# An antibody Fv against an insect peptidyl-tRNA hydrolase

A phenylalanine near the N-terminus, cradled between the heavy and light chains of the starting antibody, marked this site on peptidyl-tRNA hydrolase from Pterygota (winged insects). A second phenylalanine followed it, and a nearby helix supplied further contacts. All structures and binding effects described here were computed, not measured in a laboratory.

Target, possibly one domain of the protein: MLFFSKPLKLVVVIRVDLKLTKGKTASQAAHAAVSCFKKALDTKESVAMKWFNLGQPKIVLKVDTEDEIMNLRQKAIDSDLVTALIRDAGRTQIASNTVTCLGIGPDYDEKIDAIVKDLKLL

Starting Fv: VH: EVQLVESGGGLVQPGGSLRLSCVASGFTFSGSPMNWVRQAPGKGLEWLSYISRFSLEIYYADSVKGRFTISRDNAKNSMYLQMNSLRAEDTAVYYCVRAIIRRIPSITAENLDSWGQGTLVTVSS VL: DIVMTQSPLSLPVTPGEPASISCRSSQSLVFDDYNILDWYLQKPGQSPQLLIYLASNRASGVPDRFSGSGSGTDFTLKISRVEAEDVGVYYCMQFFQSRTFGQGTRLEIK

A model of the two together, with the target as the first chain:
Amino acid sequence: MLFFSKPLKLVVVIRVDLKLTKGKTASQAAHAAVSCFKKALDTKESVAMKWFNLGQPKIVLKVDTEDEIMNLRQKAIDSDLVTALIRDAGRTQIASNTVTCLGIGPDYDEKIDAIVKDLKLL
Amino acid sequence: EVQLVESGGGLVQPGGSLRLSCVASGFTFSGSPMNWVRQAPGKGLEWLSYISRFSLEIYYADSVKGRFTISRDNAKNSMYLQMNSLRAEDTAVYYCVRAIIRRIPSITAENLDSWGQGTLVTVSS
Amino acid sequence: DIVMTQSPLSLPVTPGEPASISCRSSQSLVFDDYNILDWYLQKPGQSPQLLIYLASNRASGVPDRFSGSGSGTDFTLKISRVEAEDVGVYYCMQFFQSRTFGQGTRLEIK
Repeated sequence: MLFFSKPLKLVVVIRVDLKLTKGKTASQAAHAAVSCFKKALDTKESVAMKWFNLGQPKIVLKVDTEDEIMNLRQKAIDSDLVTALIRDAGRTQIASNTVTCLGIGPDYDEKIDAIVKDLKLL
Repeated sequence: EVQLVESGGGLVQPGGSLRLSCVASGFTFSGSPMNWVRQAPGKGLEWLSYISRFSLEIYYADSVKGRFTISRDNAKNSMYLQMNSLRAEDTAVYYCVRAIIRRIPSITAENLDSWGQGTLVTVSS
Repeated sequence: DIVMTQSPLSLPVTPGEPASISCRSSQSLVFDDYNILDWYLQKPGQSPQLLIYLASNRASGVPDRFSGSGSGTDFTLKISRVEAEDVGVYYCMQFFQSRTFGQGTRLEIK
């Protein structure tokens, strides 16, 4: 199955209540994606490499609270999905160690959608 | 106006070496996996090799494994095939081929959608 | 390895008449609801061009007189009304396991 697969994606869920700048949001999302791929290479290598080779689809979603992030993270862990919880170092925009976003995957669309299908695009 | 232009074909003796080049234009080269396919004169098509977008996955047909090396340079929009230990049965037109990644419901698939004009390699004493 | 067998190998056709080309694989090419098989046309003096992808989907710019069908191990390419520009060699290709072409079907005007 080198040249086809069930659809795969990586999802990043951003906290829009923090009102981060566009640049900060982009950098935090990038951090989540890199951390997710690194972890997936270590634990789900075949899935990670299929996602990487087949176009690396990425979807950015939004939520309004840290509690929503932590609930999604627990559901993803319970579903055997790779996650990366991203915290800001506390530079100019928010307090130190603030949860900013959550990466989920890469994994099959149907598995991730069971967790995130009701969330809105950023 | 996708264009794939092969070069470097020619006459070579058995046991010799040859390096083919393919220059791409009209699309984002680093967005597409690439392939080599050959066709012996008057014969059918044979897939030879694959290289992923960033060279992290490389595959070969058994007929050329260990003798041919695929590579790409995304900064130059170019793909290469280094052919060593050439044999008479390697005589063929060699095609540079783009794979397009199609993401449709329930499947993601790579289809060979664009082919160059080919370059002739003749291996003869 | 998966063997792809085409028939006929040579197909003379009267212009305006239908044509049918068979492709059979040594193993099933089914993945979920999809058949992992493409069709190509190589016109005289030209490089191959994609006609049909995933057994039944016409590639961009391919006339609707071309259609693909079949499932599992048996696949068919049909041309509802052959035109002079349709002359060439038709190849099926599986990509369920690696990539393997059929031996080709030469379509000629008689």

Heavy- and light-chain residues carry the prefixes H: and L:, and target residues carry none. Numbering is sequential along each chain.

Design 1. H:Arg103Pro, H:Thr108Gly and L:Phe95Asp were introduced together. H:Arg103 had hydrogen-bonded to the Leu8 backbone, touched Pro57 and paired with Asp109. H:Thr108 had bonded backbone to backbone with Ser5 and touched Leu54, while L:Phe95 lay against Phe3 and Phe4. The model suggested that affinity was far lower than in the starting design. No reliable pose emerged, and no single mutation could be blamed, although a carboxylate beside aromatic rings was plausibly costly.

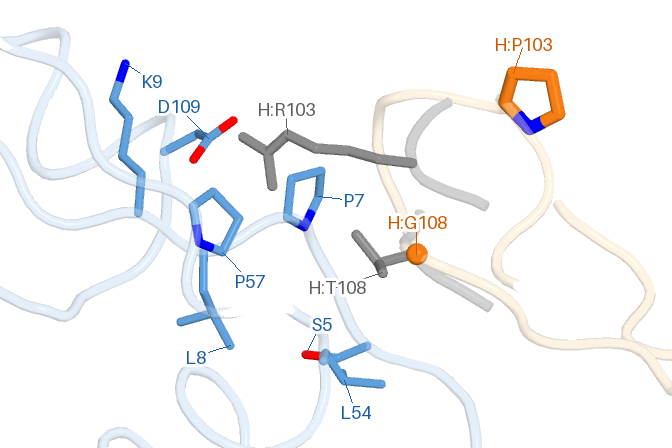
H:Thr108Gly and H:Arg103Pro are overlaid on the earlier pose near Ser5, Leu8, Leu54, Pro57 and Asp109, with old side chains gray, new ones orange and target residues blue. Only one of the repeated predictions is pictured each time, with dashes for its possible hydrogen bonds; only those that persist from model to model count as bonds in the text.

Design 2. H:Glu57Arg, H:Ile104Leu and H:Ile107Thr replaced residues that had, respectively, rested on Met49 and Asn53, grazed Pro7 and covered Phe4. Predicted affinity worsened. The pose was uncertain, so the loss of nonpolar surface against Phe4 remained only one possible cause.

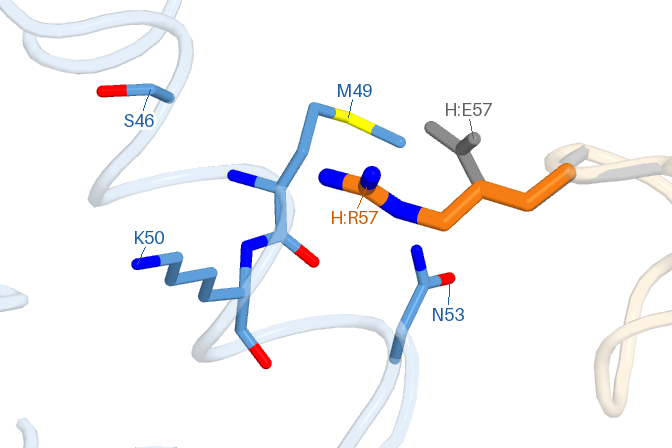
H:Glu57Arg is overlaid on the earlier pose near Met49, Lys50 and Asn53.

Design 3. L:Phe31Leu altered a CDR-L1 residue lying against Met1, Phe4 and Lys6. Its modelled binding was judged worse than that of the running best. No dependable pose was found, but this lone substitution suggested that greasiness was insufficient and that the broad, flat ring mattered.

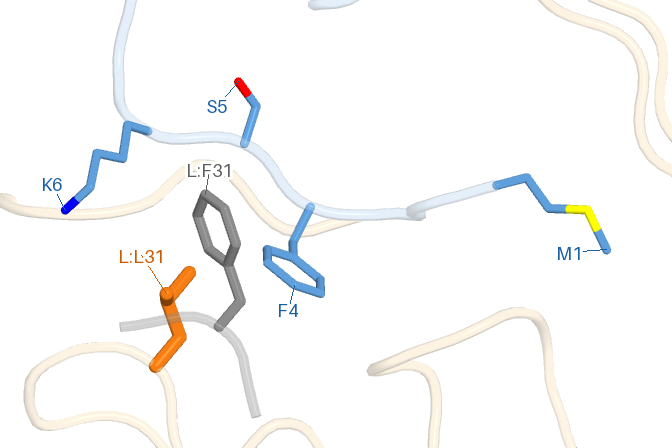
L:Phe31Leu is shown with Met1, Phe4, Ser5 and Lys6.

Design 4. L:Phe31Leu returned with H:Thr108Asn and L:Phe95Leu, at positions that had met Ser5 and Leu54, and Phe3 and Phe4, respectively. Computed binding was sharply down against the running best. The complex could not be placed reliably. The drop exceeded that for L:Phe31Leu alone, implying further harm from one or both companions.

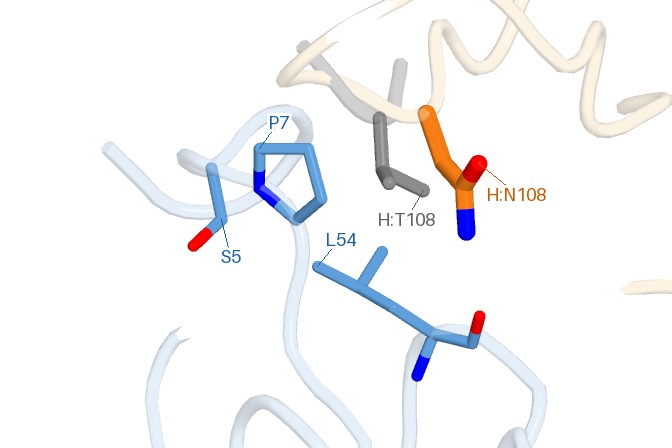
H:Thr108Asn is overlaid on the earlier pose near Ser5, Pro7 and Leu54.

Design 5. L:Gln97Thr changed a CDR-L3 residue without persistent target contact. The variant showed essentially no change in predicted affinity. Threonine likewise stayed clear of the target, which probably explained the indifference, and the starting design remained the running best.

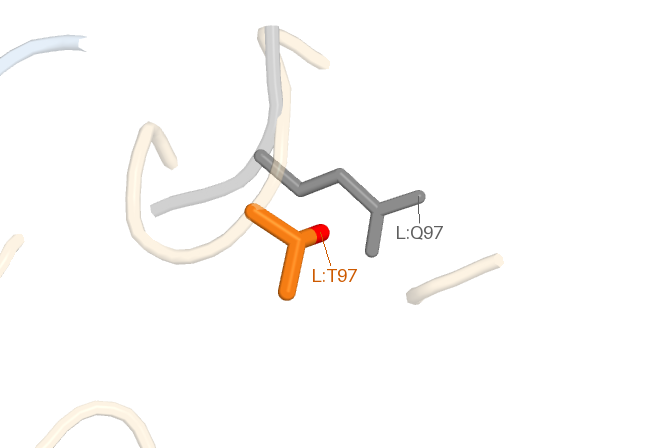
L:Gln97Thr is shown with no target residue close enough to draw.

Design 6. H:Glu110Leu replaced a CDR-H3 residue that had touched Phe3 and Leu54 and bonded backbone to backbone with Phe3. Binding was expected to get better, and this became the running best. Leucine kept the bond and the Phe3 packing, and the framework residue H:Trp47 now reached that ring. Leu54 lost contact with H:110 and H:Thr108, and the salt bridge between L:Asp32 and Lys6 disappeared. Removing a charge from beside Phe3 apparently outweighed those losses.

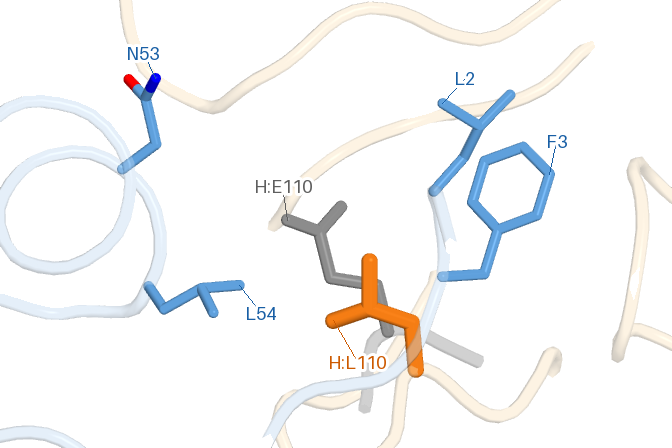
H:Glu110Leu is shown with Leu2, Phe3, Asn53 and Leu54.

Design 7. H:Tyr59Thr shortened a side chain lying on Leu2 and Phe3. The model left affinity about where it was, and the mutation was not retained. Threonine held only Leu2, but H:Tyr50 gained contact with Leu2, H:Thr108 with Leu54 and L:Phe31 with Ser5, perhaps in compensation.

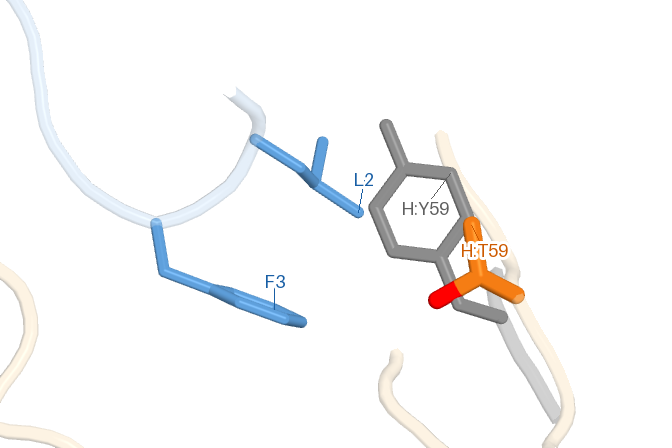
H:Tyr59Thr is shown with Leu2 and Phe3.

Design 8. H:Ser106Gly, H:Ile107Leu and H:Thr108Val altered a stretch that had skimmed Lys6 and Pro7, covered Phe4 and bonded to the Ser5 backbone. Predicted affinity improved, and all three were carried forward. Glycine remained peripheral and leucine stayed on Phe4. Valine kept the backbone bond and packed against Pro7 and Leu54, while H:Arg103 left Pro57. Exchanging a hydroxyl for a methyl plausibly suited this nonpolar patch, although its contribution was not isolated.

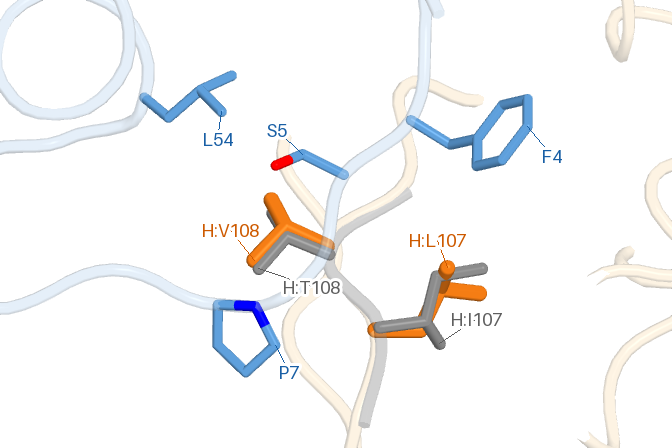
H:Thr108Val and H:Ile107Leu are shown with Phe4, Ser5, Pro7 and Leu54.

Design 9. H:Val108Phe enlarged the residue bonded to Ser5 and seated against Pro7 and Leu54. Against the running best, its computed binding was judged worse. Phenylalanine kept those interactions and added Pro57, so the contacts did not explain the loss. The ring may have been too bulky to sit comfortably.

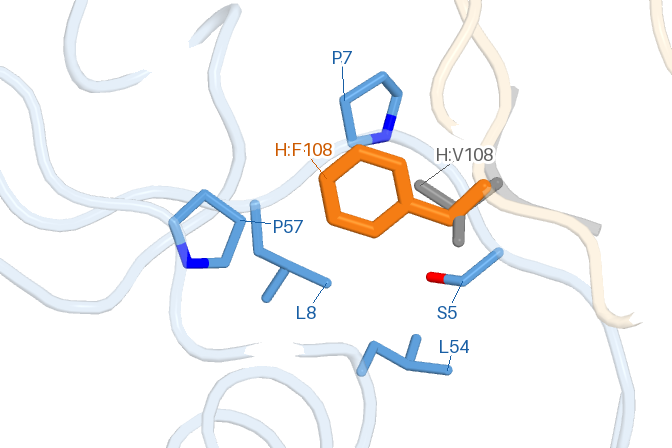
H:Val108Phe is shown with Ser5, Pro7, Leu54 and Pro57.

Design 10. H:Arg53Leu replaced a CDR-H2 arginine that had only brushed Phe52, Asn53, Gly55 and Gln56. Predicted binding went up, making this the running best. Leucine settled against Asn53 and H:Arg103 regained Pro57, although L:Phe95 left Phe4. A compact, neutral side chain probably fitted better than a long, charged one with no acidic partner on the target.

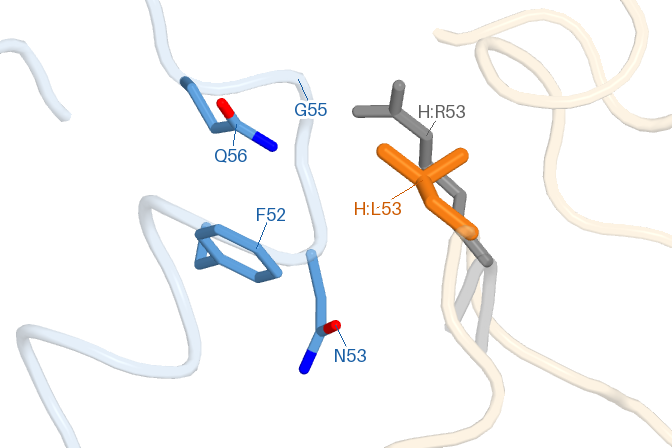
H:Arg53Leu is shown with Phe52, Asn53, Gly55 and Gln56.

Design 11. L:Ser98Gly trimmed a residue at the fringe of Phe3. The model registered no appreciable change in affinity, and serine was kept. Glycine merely skimmed Met1 and Phe3, suggesting that the hydroxyl had contributed little.

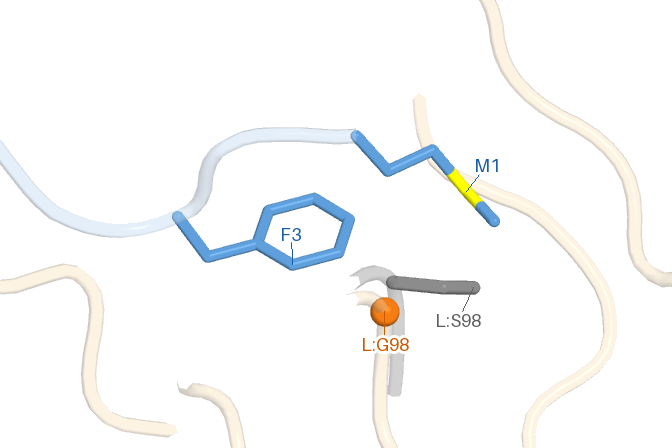
L:Ser98Gly is shown with Met1 and Phe3.

Design 12. H:Ile101Arg, H:Arg103Glu and L:Phe31Ser changed residues resting, in turn, on Leu54, on Pro57, and on Phe4 and Lys6. Binding was predicted to get much worse. H:Arg101 kept Leu54 and hydrogen-bonded to its backbone, but H:Glu103 lay near the like-charged Asp109. L:Ser31 held only Phe4, and H:Leu53 left Asn53. Repulsion and the missing ring may both have outweighed the new bond and scattered packing gains.

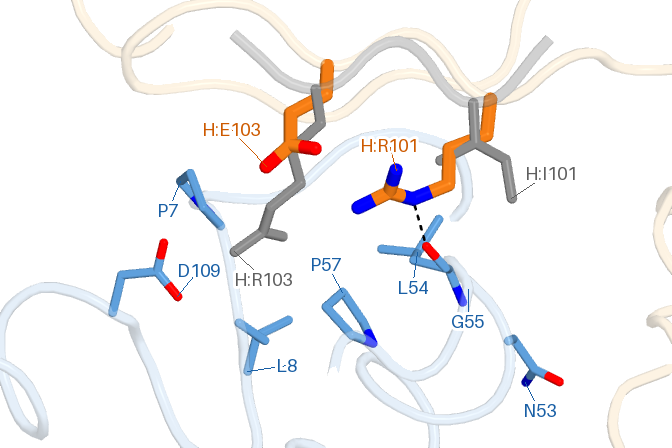
H:Ile101Arg and H:Arg103Glu are shown with Leu54, Pro57 and Asp109.

Design 13. H:Arg103Val, L:Ile36Leu and L:Ser98Leu replaced residues that had touched Pro57, packed on Phe4 and grazed Phe3, respectively. Modelled affinity fell below that of the running best. L:Leu36 kept Phe4 and L:Leu98 engaged Leu2 and Phe3, but H:Val103 had no lasting target contact. Losing arginine's reach was a plausible, though unisolated, cause.

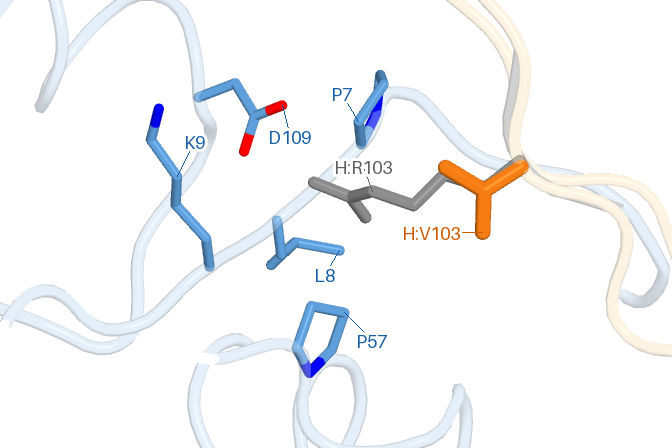
H:Arg103Val is shown with Leu8, Pro57 and Asp109.

Design 14. H:Leu107Trp enlarged a residue covering Phe4. Predicted affinity worsened greatly. Tryptophan spread across Phe4, Ser5 and Lys6, and H:Ile104, H:Ala109 and L:Tyr34 also met Phe4. However, L:Phe96 lost Phe4, L:Phe31 lost Lys6 and H:Val108 lost Leu54. The indole seemed to have disrupted an existing fit.

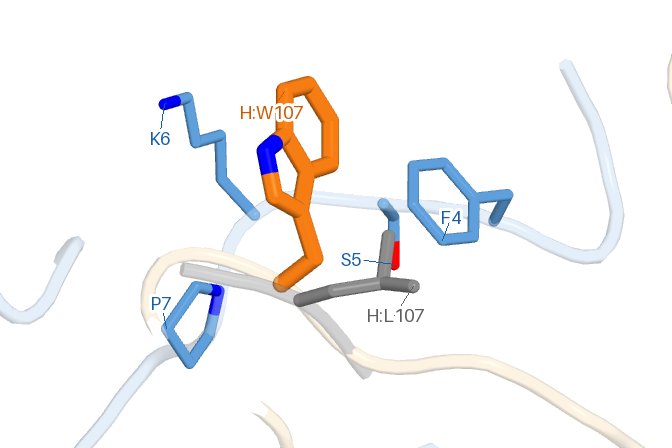
H:Leu107Trp is shown with Phe4, Ser5, Lys6 and Pro7.

Design 15. H:Ser52Lys, H:Glu57Arg and H:Ile101Thr were combined. H:Ser52 had hydrogen-bonded to Asn53, H:Glu57 had leaned on the same residue, and H:Ile101 had covered Leu54. Computed binding was judged far worse than that of the running best. No trustworthy pose resulted, leaving crowding by long cations around Asn53 a conjecture.

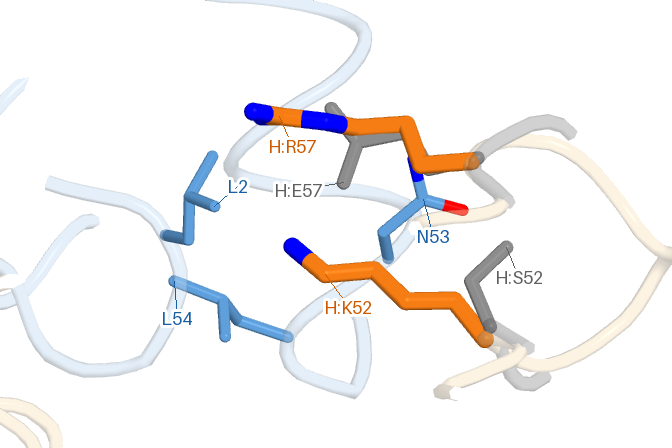
H:Ser52Lys and H:Glu57Arg are overlaid on the earlier pose near Leu2, Asn53 and Leu54.

Design 16. H:Phe54Leu, H:Ala109Asp and L:Ser98Gly changed residues that had lain on Phe52, skirted Phe3 and Phe4, and grazed Phe3, respectively. Expected binding was steeply down. H:Leu54 kept Phe52, H:Asp109 pressed against Phe4, and H:Val108 shifted from Pro7 to Ser5. Since L:Ser98Gly alone had been neutral, suspicion fell on the charge beside Phe4, the lost aromatic ring, or both.

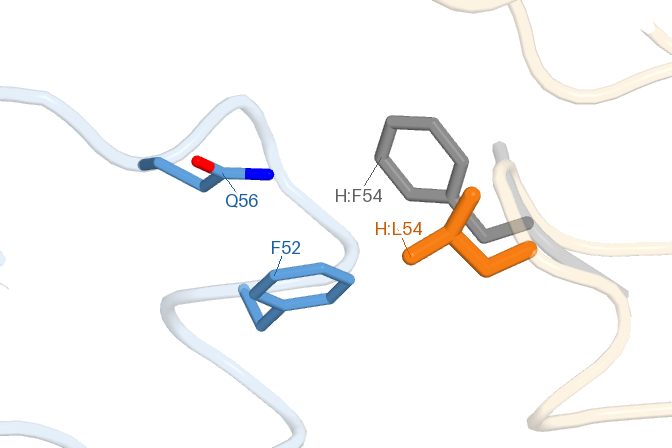
H:Phe54Leu is shown with Phe52 and Gln56.

Design 10 was the best overall, carrying H:Arg53Leu, H:Ser106Gly, H:Ile107Leu, H:Thr108Val and H:Glu110Leu with an unchanged light chain. Its interface was confidently modelled, and its predicted binding was far better than at the start.

Final Fv: VH: EVQLVESGGGLVQPGGSLRLSCVASGFTFSGSPMNWVRQAPGKGLEWLSYISLFSLEIYYADSVKGRFTISRDNAKNSMYLQMNSLRAEDTAVYYCVRAIIRRIPGLVALNLDSWGQGTLVTVSS VL: DIVMTQSPLSLPVTPGEPASISCRSSQSLVFDDYNILDWYLQKPGQSPQLLIYLASNRASGVPDRFSGSGSGTDFTLKISRVEAEDVGVYYCMQFFQSRTFGQGTRLEIK

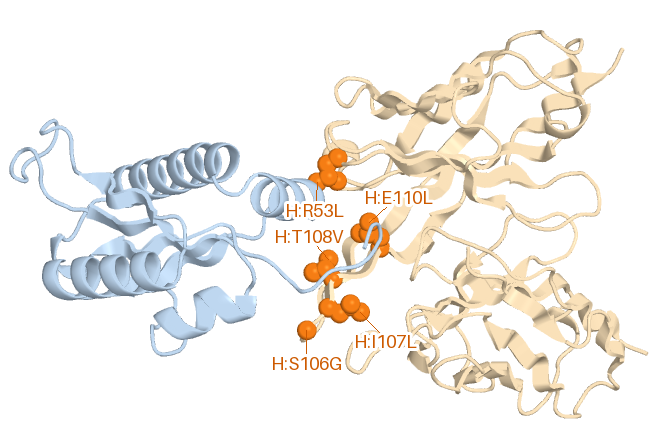
The final complex is shown with the target pale blue, the binder pale orange and the side chains that differ from the start as orange spheres.

The predictions favored a close, largely nonpolar enclosure of Phe3 and Phe4. Phe3 was held by leucine at H:110 together with H:Trp47, H:Tyr50, L:Phe95 and L:Arg99, while the ring of H:Tyr59 appeared dispensable. Phe4 was best served by an aromatic ring at L:31 and a medium aliphatic residue at H:107, supported by L:Ile36 and L:Phe96. Backbone bonds from H:110 to Phe3 and from H:108 to Ser5 aligned CDR-H3, with compact valine at H:108 meeting Pro7 and joining H:Ile101 on Leu54.

Along the helix, the preferred design placed leucine at H:53 and a hydrogen-bonding serine at H:52 against Asn53, and H:Phe54 and H:Leu56 against Phe52. The predictions disfavored large aromatics at H:107 and H:108, even when they added contacts. On the weaker evidence of combined mutations, they also argued against acids beside the paired phenylalanines, new cations around Asn53, and giving up H:Arg103 near Pro57 and Asp109.